The starting design was a 71-residue minibinder that lay against its target, a carrier domain-containing protein, by way of an extended N-terminal loop and two helices.

Target sequence: MNSATDLSEPIVDQQGTTLLDLARMVSDSGAQDGIELSDLKSSAANELSRFGDDLASHLAAHAQVHVPPAYQLRSTAQGQVAVIGDHPDKEKIETYLNNDTRLLKWFKELEVLFEIQRRLELDALGESMQGQVFNLGMTSLGCIAFFTNEQ

Starting binder sequence: SLEYRIYIGKELNFPNLKSYTKEELRKIKKDYIKKFPIAKEELKDILSEAMKKNMAKQRDDTLKEIDELIQ

Predicted starting complex, target first:
Amino acid sequence: MNSATDLSEPIVDQQGTTLLDLARMVSDSGAQDGIELSDLKSSAANELSRFGDDLASHLAAHAQVHVPPAYQLRSTAQGQVAVIGDHPDKEKIETYLNNDTRLLKWFKELEVLFEIQRRLELDALGESMQGQVFNLGMTSLGCIAFFTNEQ
Amino acid sequence: SLEYRIYIGKELNFPNLKSYTKEELRKIKKDYIKKFPIAKEELKDILSEAMKKNMAKQRDDTLKEIDELIQ
Repeated sequence: MNSATDLSEPIVDQQGTTLLDLARMVSDSGAQDGIELSDLKSSAANELSRFGDDLASHLAAHAQVHVPPAYQLRSTAQGQVAVIGDHPDKEKIETYLNNDTRLLKWFKELEVLFEIQRRLELDALGESMQGQVFNLGMTSLGCIAFFTNEQ
Repeated sequence: SLEYRIYIGKELNFPNLKSYTKEELRKIKKDYIKKFPIAKEELKDILSEAMKKNMAKQRDDTLKEIDELIQ
């Protein structure tokens, strides 16, 4: 139960609709009444920061994992999270994340949120996702999201 | 294109700079200039060269918008 923000687990707007529900509505319609892509982008950036702060603090406190060095996270086909590359704390990060259902759910929600945001941005340009997948990079100043090919 | 787009959390991303006062913008600018190189160096081995270039453009665009709003 989050002390500062636990009015609900989902992010809600003034009408009680979760941020993910709103993003899906925009994606399904192709045009979203009352919700602009810029508002979705701002909310997604805030949510990315909230996750990054929570993850970094919990890994530091419970697994003694610190940045630098930065680490890169990606979901697996089995619904877990993997550290990409040869980070010295790869096993500690993976063990902690994959045994915390709250963090795994939150990571997946971020993945879906950013996939929807990216699809909307690409649709505006007449392009498609082209098989890219979500990645999260953790730094001493917070995290970033980006998309890469699985290769 | 969006292929190399980097989505940054609020610490280095300001999607609504117009909502800030000029005093807040001067503080944001100073803080951003200090923090961005640190984040860039930490991501050096994670990001492709094309993504690093996109990240640098995002920084330049952000600084330009701040300067325009402060004028």

All structures and binding effects described here were computed, and none has been checked by experiment.

In the binder's loop, Leu2 rested on a target helix, Arg5 formed a salt bridge with target Glu121, and Ile6 and Ile8 lay against target Ile144. Binder Tyr7 sat among the target's Phe114, Gln117 and Phe147 and paired its backbone with target Ala145. From the binder's first helix, Lys35 and Ile38 leaned on target Leu141, while Glu42 hydrogen-bonded to target Ser140. Binder Leu43, Ile46, Leu47 and Met51 covered the strand surface around the target's Ile144 and Phe146. Each variant was made from, and compared with, the best design so far, called the incumbent.

The first variant put valine in place of Ala39 and serine in place of Glu42, and it ranked worse. Alanine had grazed target Leu141, whereas valine found no lasting partner. Glutamate had lain against the target's Pro68, Thr139 and Ser140, bonding to both the backbone and the side chain of Ser140, and the shorter serine kept only the side-chain bond. That loss was a plausible cause, although the two replacements were not separated.

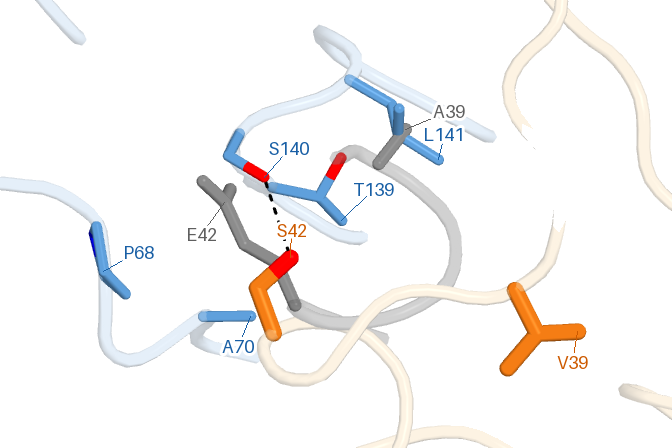
Serine in place of Glu42 and valine in place of Ala39 near target Pro68, Ser140 and Leu141, with old side chains gray, new ones orange and target residues blue. The close-ups each come from a single predicted structure, whose polar contacts are dashed; a bond that most other predictions lack is treated as absent in the text.

With phenylalanine in place of Leu2, predicted affinity was essentially unchanged. Both residues touched the target's Glu121, Leu122 and Leu125 and made a backbone hydrogen bond to its Arg118. The ring also rested against Arg118, to no evident benefit, and leucine stayed.

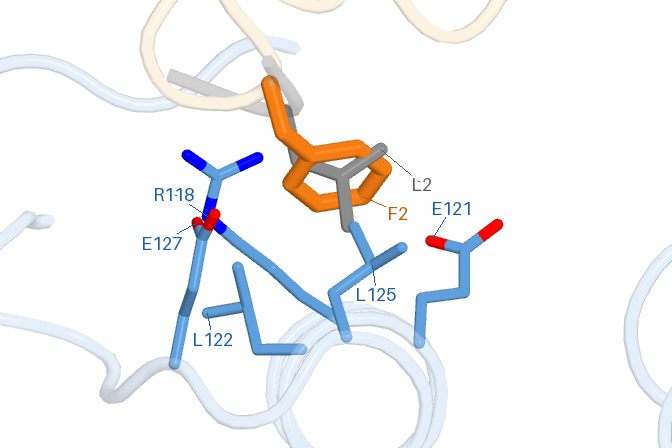
Phenylalanine in place of Leu2, beside target Arg118, Glu121, Leu122 and Leu125.

Tyrosine in place of Glu42 was strongly disfavored by the calculation. It still touched target Ser140, but the hydrogen bonds were gone, as was the packing against target Pro68 and Thr139. Binder Ile8 and Lys35 also lost their contacts with the target's Ile144 and Leu141, respectively, suggesting that the bulky ring disturbed the fit beyond its own site.

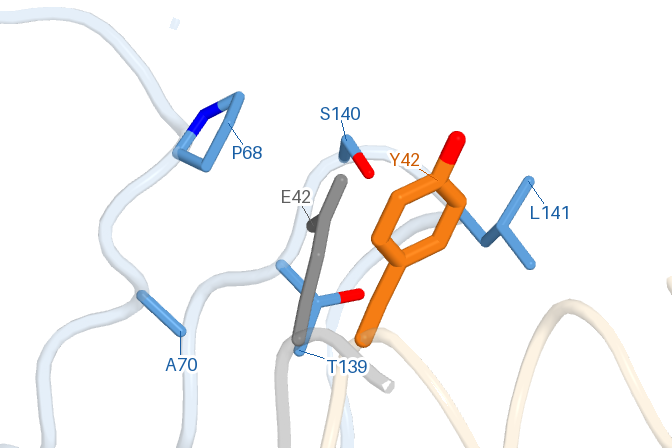
Tyrosine in place of Glu42, with target Pro68, Thr139, Ser140 and Leu141.

Glutamine in place of Glu3, together with arginine in place of Ile46, lowered predicted affinity. Loop position 3, previously at the margin of the interface, gained backbone hydrogen bonds to target Arg118 and Gln132. Ile46 had fitted against the target's Ala70, Tyr71, Gln72 and Phe146. Of these, arginine kept only Gln72, hydrogen-bonding to it and to the backbone of target Ile84. Binder Ala39 gained some packing, while Leu2, Ile38 and Leu43 each lost some. The new polar contacts probably failed to repay the lost hydrophobic burial, though neither replacement was tested alone.

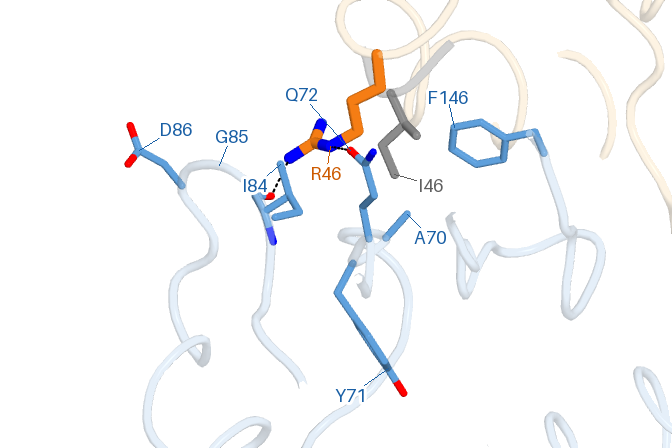
Arginine in place of Ile46, among target Ala70, Tyr71, Gln72, Ile84 and Phe146.

Histidine in place of Met51, in the second helix, was predicted to stabilize the complex. Like methionine, it lay against target Phe146, but it also hydrogen-bonded to the backbone of target Phe147. An imidazole ring offers a flat face for packing and nitrogens for bonding, so the gain likely came from adding a polar contact while keeping the nonpolar one. This variant became the incumbent.

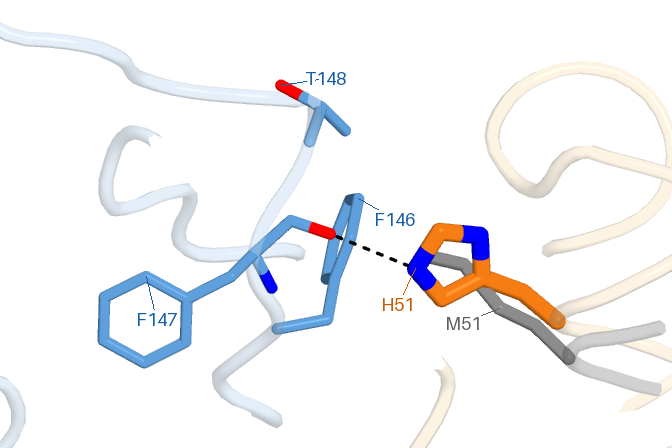
Histidine in place of Met51, next to target Phe146, Phe147 and Thr148.

With arginine in place of Glu42, predicted affinity fell sharply. The variant could not be placed reliably on the target, so its contacts could not be read. A long, positive side chain may have been a poor substitute for the hydrogen-bond acceptor facing target Ser140, but that remained conjecture.

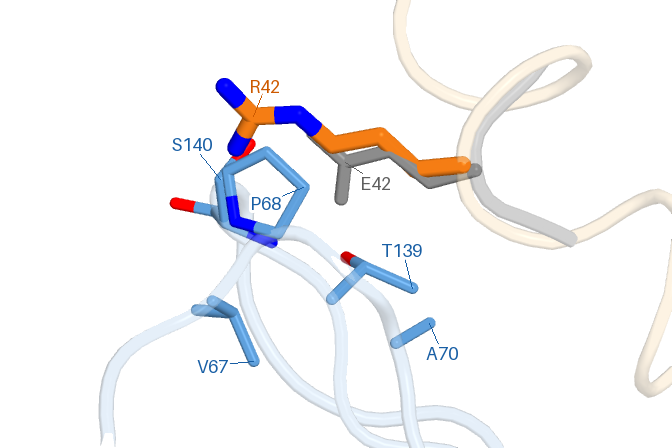
Arginine in place of Glu42, with the variant laid onto the earlier design's pose near target Pro68, Thr139 and Ser140.

Glutamate in place of Ala56 made no appreciable difference to the ranking and was not kept. Neither residue at this second-helix position held a steady contact with the target, so the added charge presumably had little to act on.

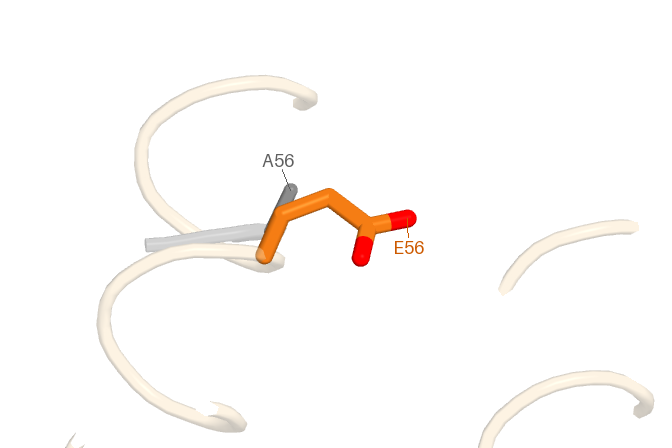
Glutamate in place of Ala56, with no target residue near enough to draw.

A variant with tyrosine in place of Leu2 ranked level with the incumbent and was set aside. Tyrosine preserved the backbone bond to target Arg118 and the packing along the target helix, although the salt bridge between binder Arg5 and target Glu121 disappeared. As with phenylalanine, a ring seemed to offer no net advantage over leucine.

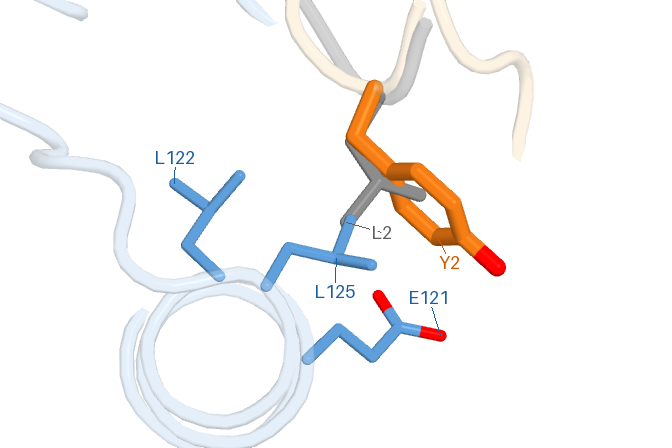
Tyrosine in place of Leu2, against target Glu121, Leu122 and Leu125.

Leucine in place of Glu42 was predicted to destabilize the complex severely. It settled against the target's Thr139, Ser140 and Leu141, but its hydrocarbon side chain could make no hydrogen bonds, and binder Lys35 lost touch with target Leu141. Packing alone apparently could not satisfy the polar groups of this target loop.

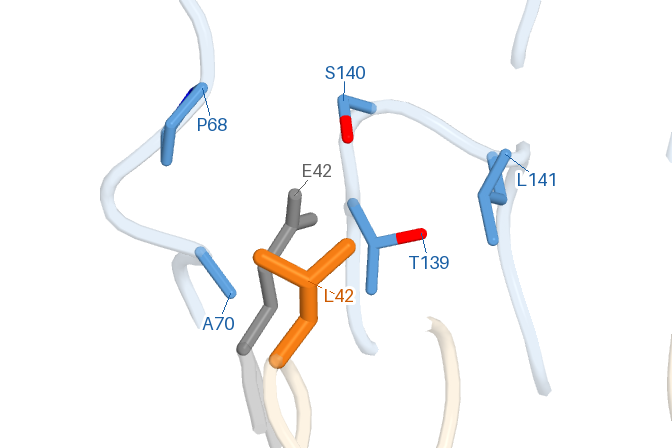
Leucine in place of Glu42, near target Thr139, Ser140 and Leu141.

Combining glutamate in place of Asn13 with methionine in place of Glu42 gave a variant that ranked far worse. Loop position 13 went from brushing target Ala45 to resting against it. Methionine reproduced the packing of Glu42 against the target's Pro68, Thr139 and Ser140, but none of its hydrogen bonds. This again pointed to those bonds, although a cost from Glu13 could not be excluded.

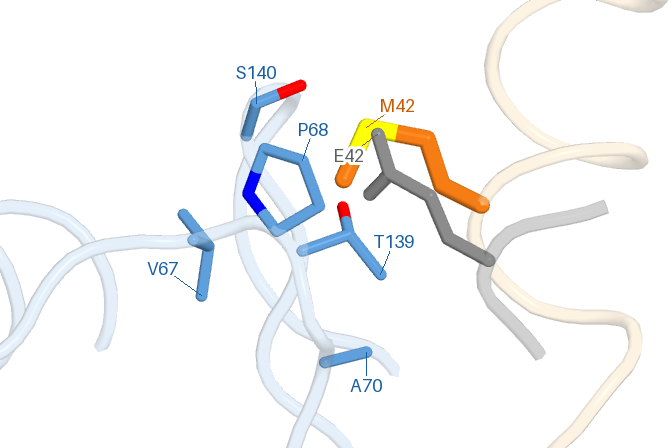
Methionine in place of Glu42, beside target Pro68, Thr139 and Ser140.

Glutamine in place of Glu42 left predicted affinity about where it was. Its amide bonded to both the backbone and the side chain of target Ser140, and contact with target Pro68 and Thr139 persisted. Glutamine has the reach of glutamate without the charge, which suggested that hydrogen bonding at the proper distance mattered more here than negative charge. The incumbent kept glutamate.

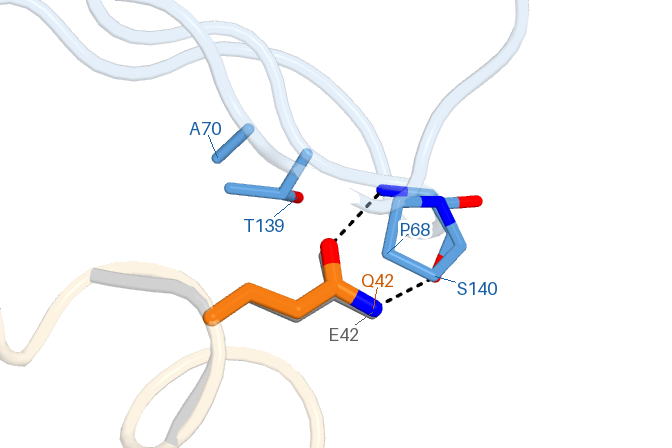
Glutamine in place of Glu42, with target Pro68, Ala70, Thr139 and Ser140.

Isoleucine in place of Glu42 brought a large fall in predicted affinity. The branched, nonpolar side chain touched target Thr139 and Leu141 but left target Ser140 and Pro68 unengaged, and binder Lys35 again parted from Leu141. As with leucine, the missing hydrogen bonds were the likeliest explanation.

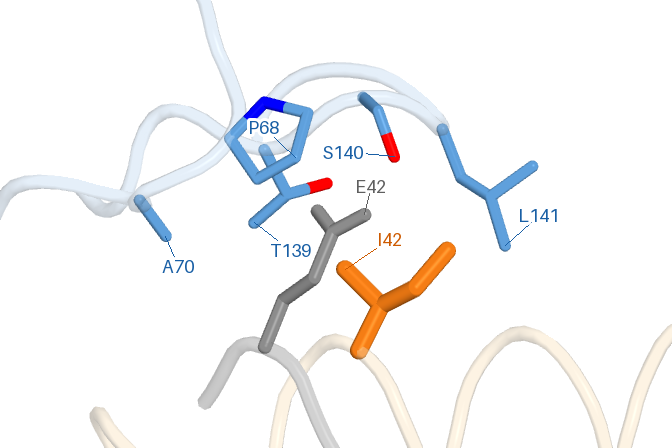
Isoleucine in place of Glu42, near target Pro68, Thr139, Ser140 and Leu141.

Leucine in place of Ala39, in the first helix, was favored by the calculation. Where alanine had only skimmed target Leu141, leucine reached target Thr139, whose methyl group offers a small nonpolar surface. The longer side chain probably filled space that alanine left open. Valine had made no such contact, though it was tried only alongside another replacement. Leu39 joined His51 in the incumbent.

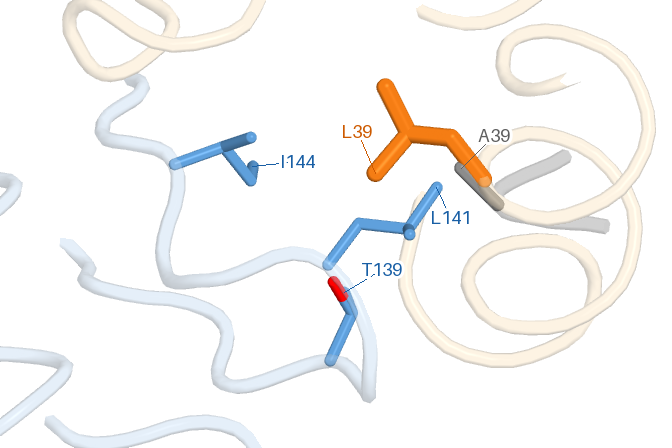
Leucine in place of Ala39, beside target Thr139, Leu141 and Ile144.

With phenylalanine in place of Ile8 and glycine in place of Pro15, both in the binder's loop, predicted affinity rose. Phenylalanine lay on target Ile144 as isoleucine had. Glycine gave up proline's contact with target Ser42, and binder Glu42 ceased to touch target Thr139. The contacts therefore did not explain the gain. A broader nonpolar face or a more flexible loop might have helped, but neither replacement could be credited alone. Both were carried forward.

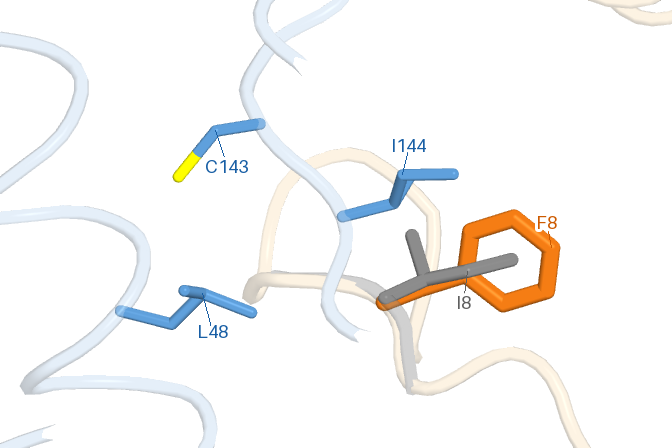
Phenylalanine in place of Ile8, with target Leu48, Cys143 and Ile144.

Tyrosine in place of Glu11 was neither favored nor disfavored. Glutamate had hydrogen-bonded to target Ser49 while sitting near the like charge of target Asp53. Tyrosine instead lay along the target's Leu141, Gly142 and Cys143 and bonded to the Cys143 backbone. Binder Lys10 exchanged its packing against target Ser49 for contacts with target Ser42 and Ala45, and binder Leu39 reached target Leu141. Gains and losses apparently balanced, and Glu11 stayed.

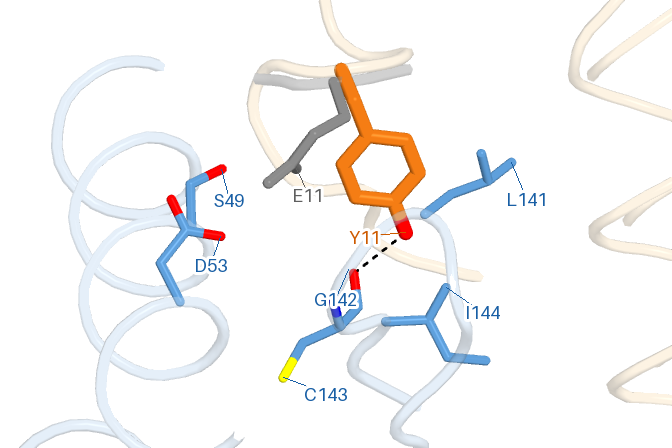
Tyrosine in place of Glu11, among target Ser49, Asp53, Leu141, Gly142 and Cys143.

Tryptophan in place of Gly9, paired with serine in place of Glu42, ranked far worse. In the incumbent, glycine lay just within reach of the target's Ala45, Leu48, Ser49 and Cys143, and glutamate held target Ser140. Neither new residue kept a steady contact. Binder Leu2 and Ile6 also lost some packing, and binder Lys10 lost its backbone bond to target Ser49. The large indole may have displaced the loop, but its effect could not be separated from the loss at position 42.

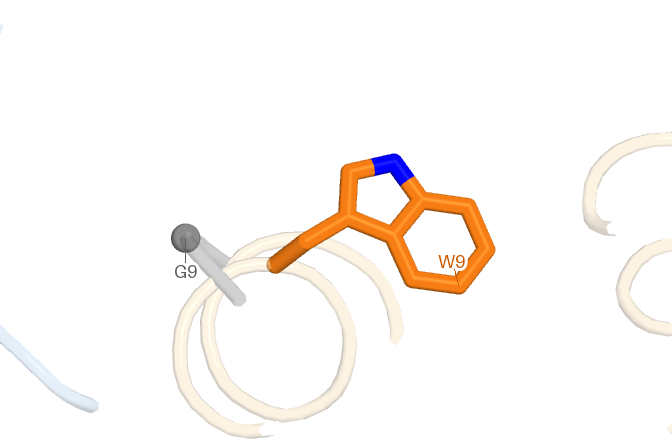
Tryptophan in place of Gly9, with the old binder laid onto the new pose and no target residue near enough to draw.

The best design overall thus carried phenylalanine in place of Ile8, glycine in place of Pro15, leucine in place of Ala39 and histidine in place of Met51. It ranked far better than the starting design, and its interface was predicted with confidence.

Final binder sequence: SLEYRIYFGKELNFGNLKSYTKEELRKIKKDYIKKFPILKEELKDILSEAHKKNMAKQRDDTLKEIDELIQ

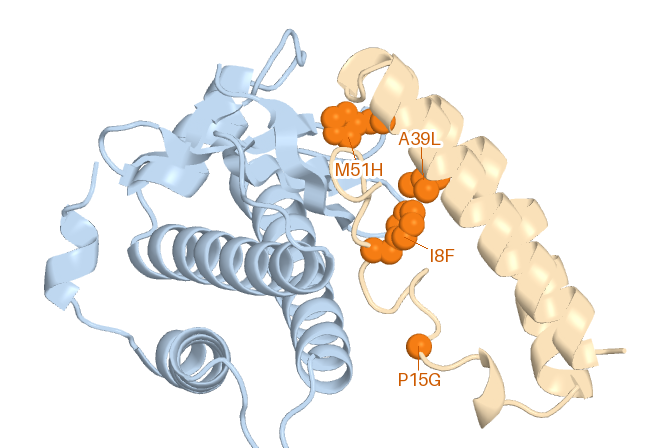
The whole final complex, with the target pale blue, the binder pale orange and the side chains that differ from the start as orange spheres.

Against this target, the predictions most clearly favored glutamate or glutamine at binder position 42, able to hydrogen-bond to both the backbone and the side chain of target Ser140. Around it they favored nonpolar cover, with leucine at 39 reaching target Thr139 and the retained Leu43, Ile46 and Leu47 lying over the target's strands. At 51 they preferred histidine, which combined packing with a bond to the target backbone. In the binder's loop, leucine or an aromatic residue served about equally at 2, and Phe8 and Gly15 were favored as a pair. Binder Arg5, Ile6 and Tyr7 supplied a salt bridge, hydrophobic packing and backbone pairing, though they were never varied.

The choices to avoid, by the same predictions, were nonpolar residues, tyrosine or arginine at binder position 42. Serine at 42, arginine at 46 and tryptophan at 9 also appeared unfavorable, with less certainty because each was tried only in combination.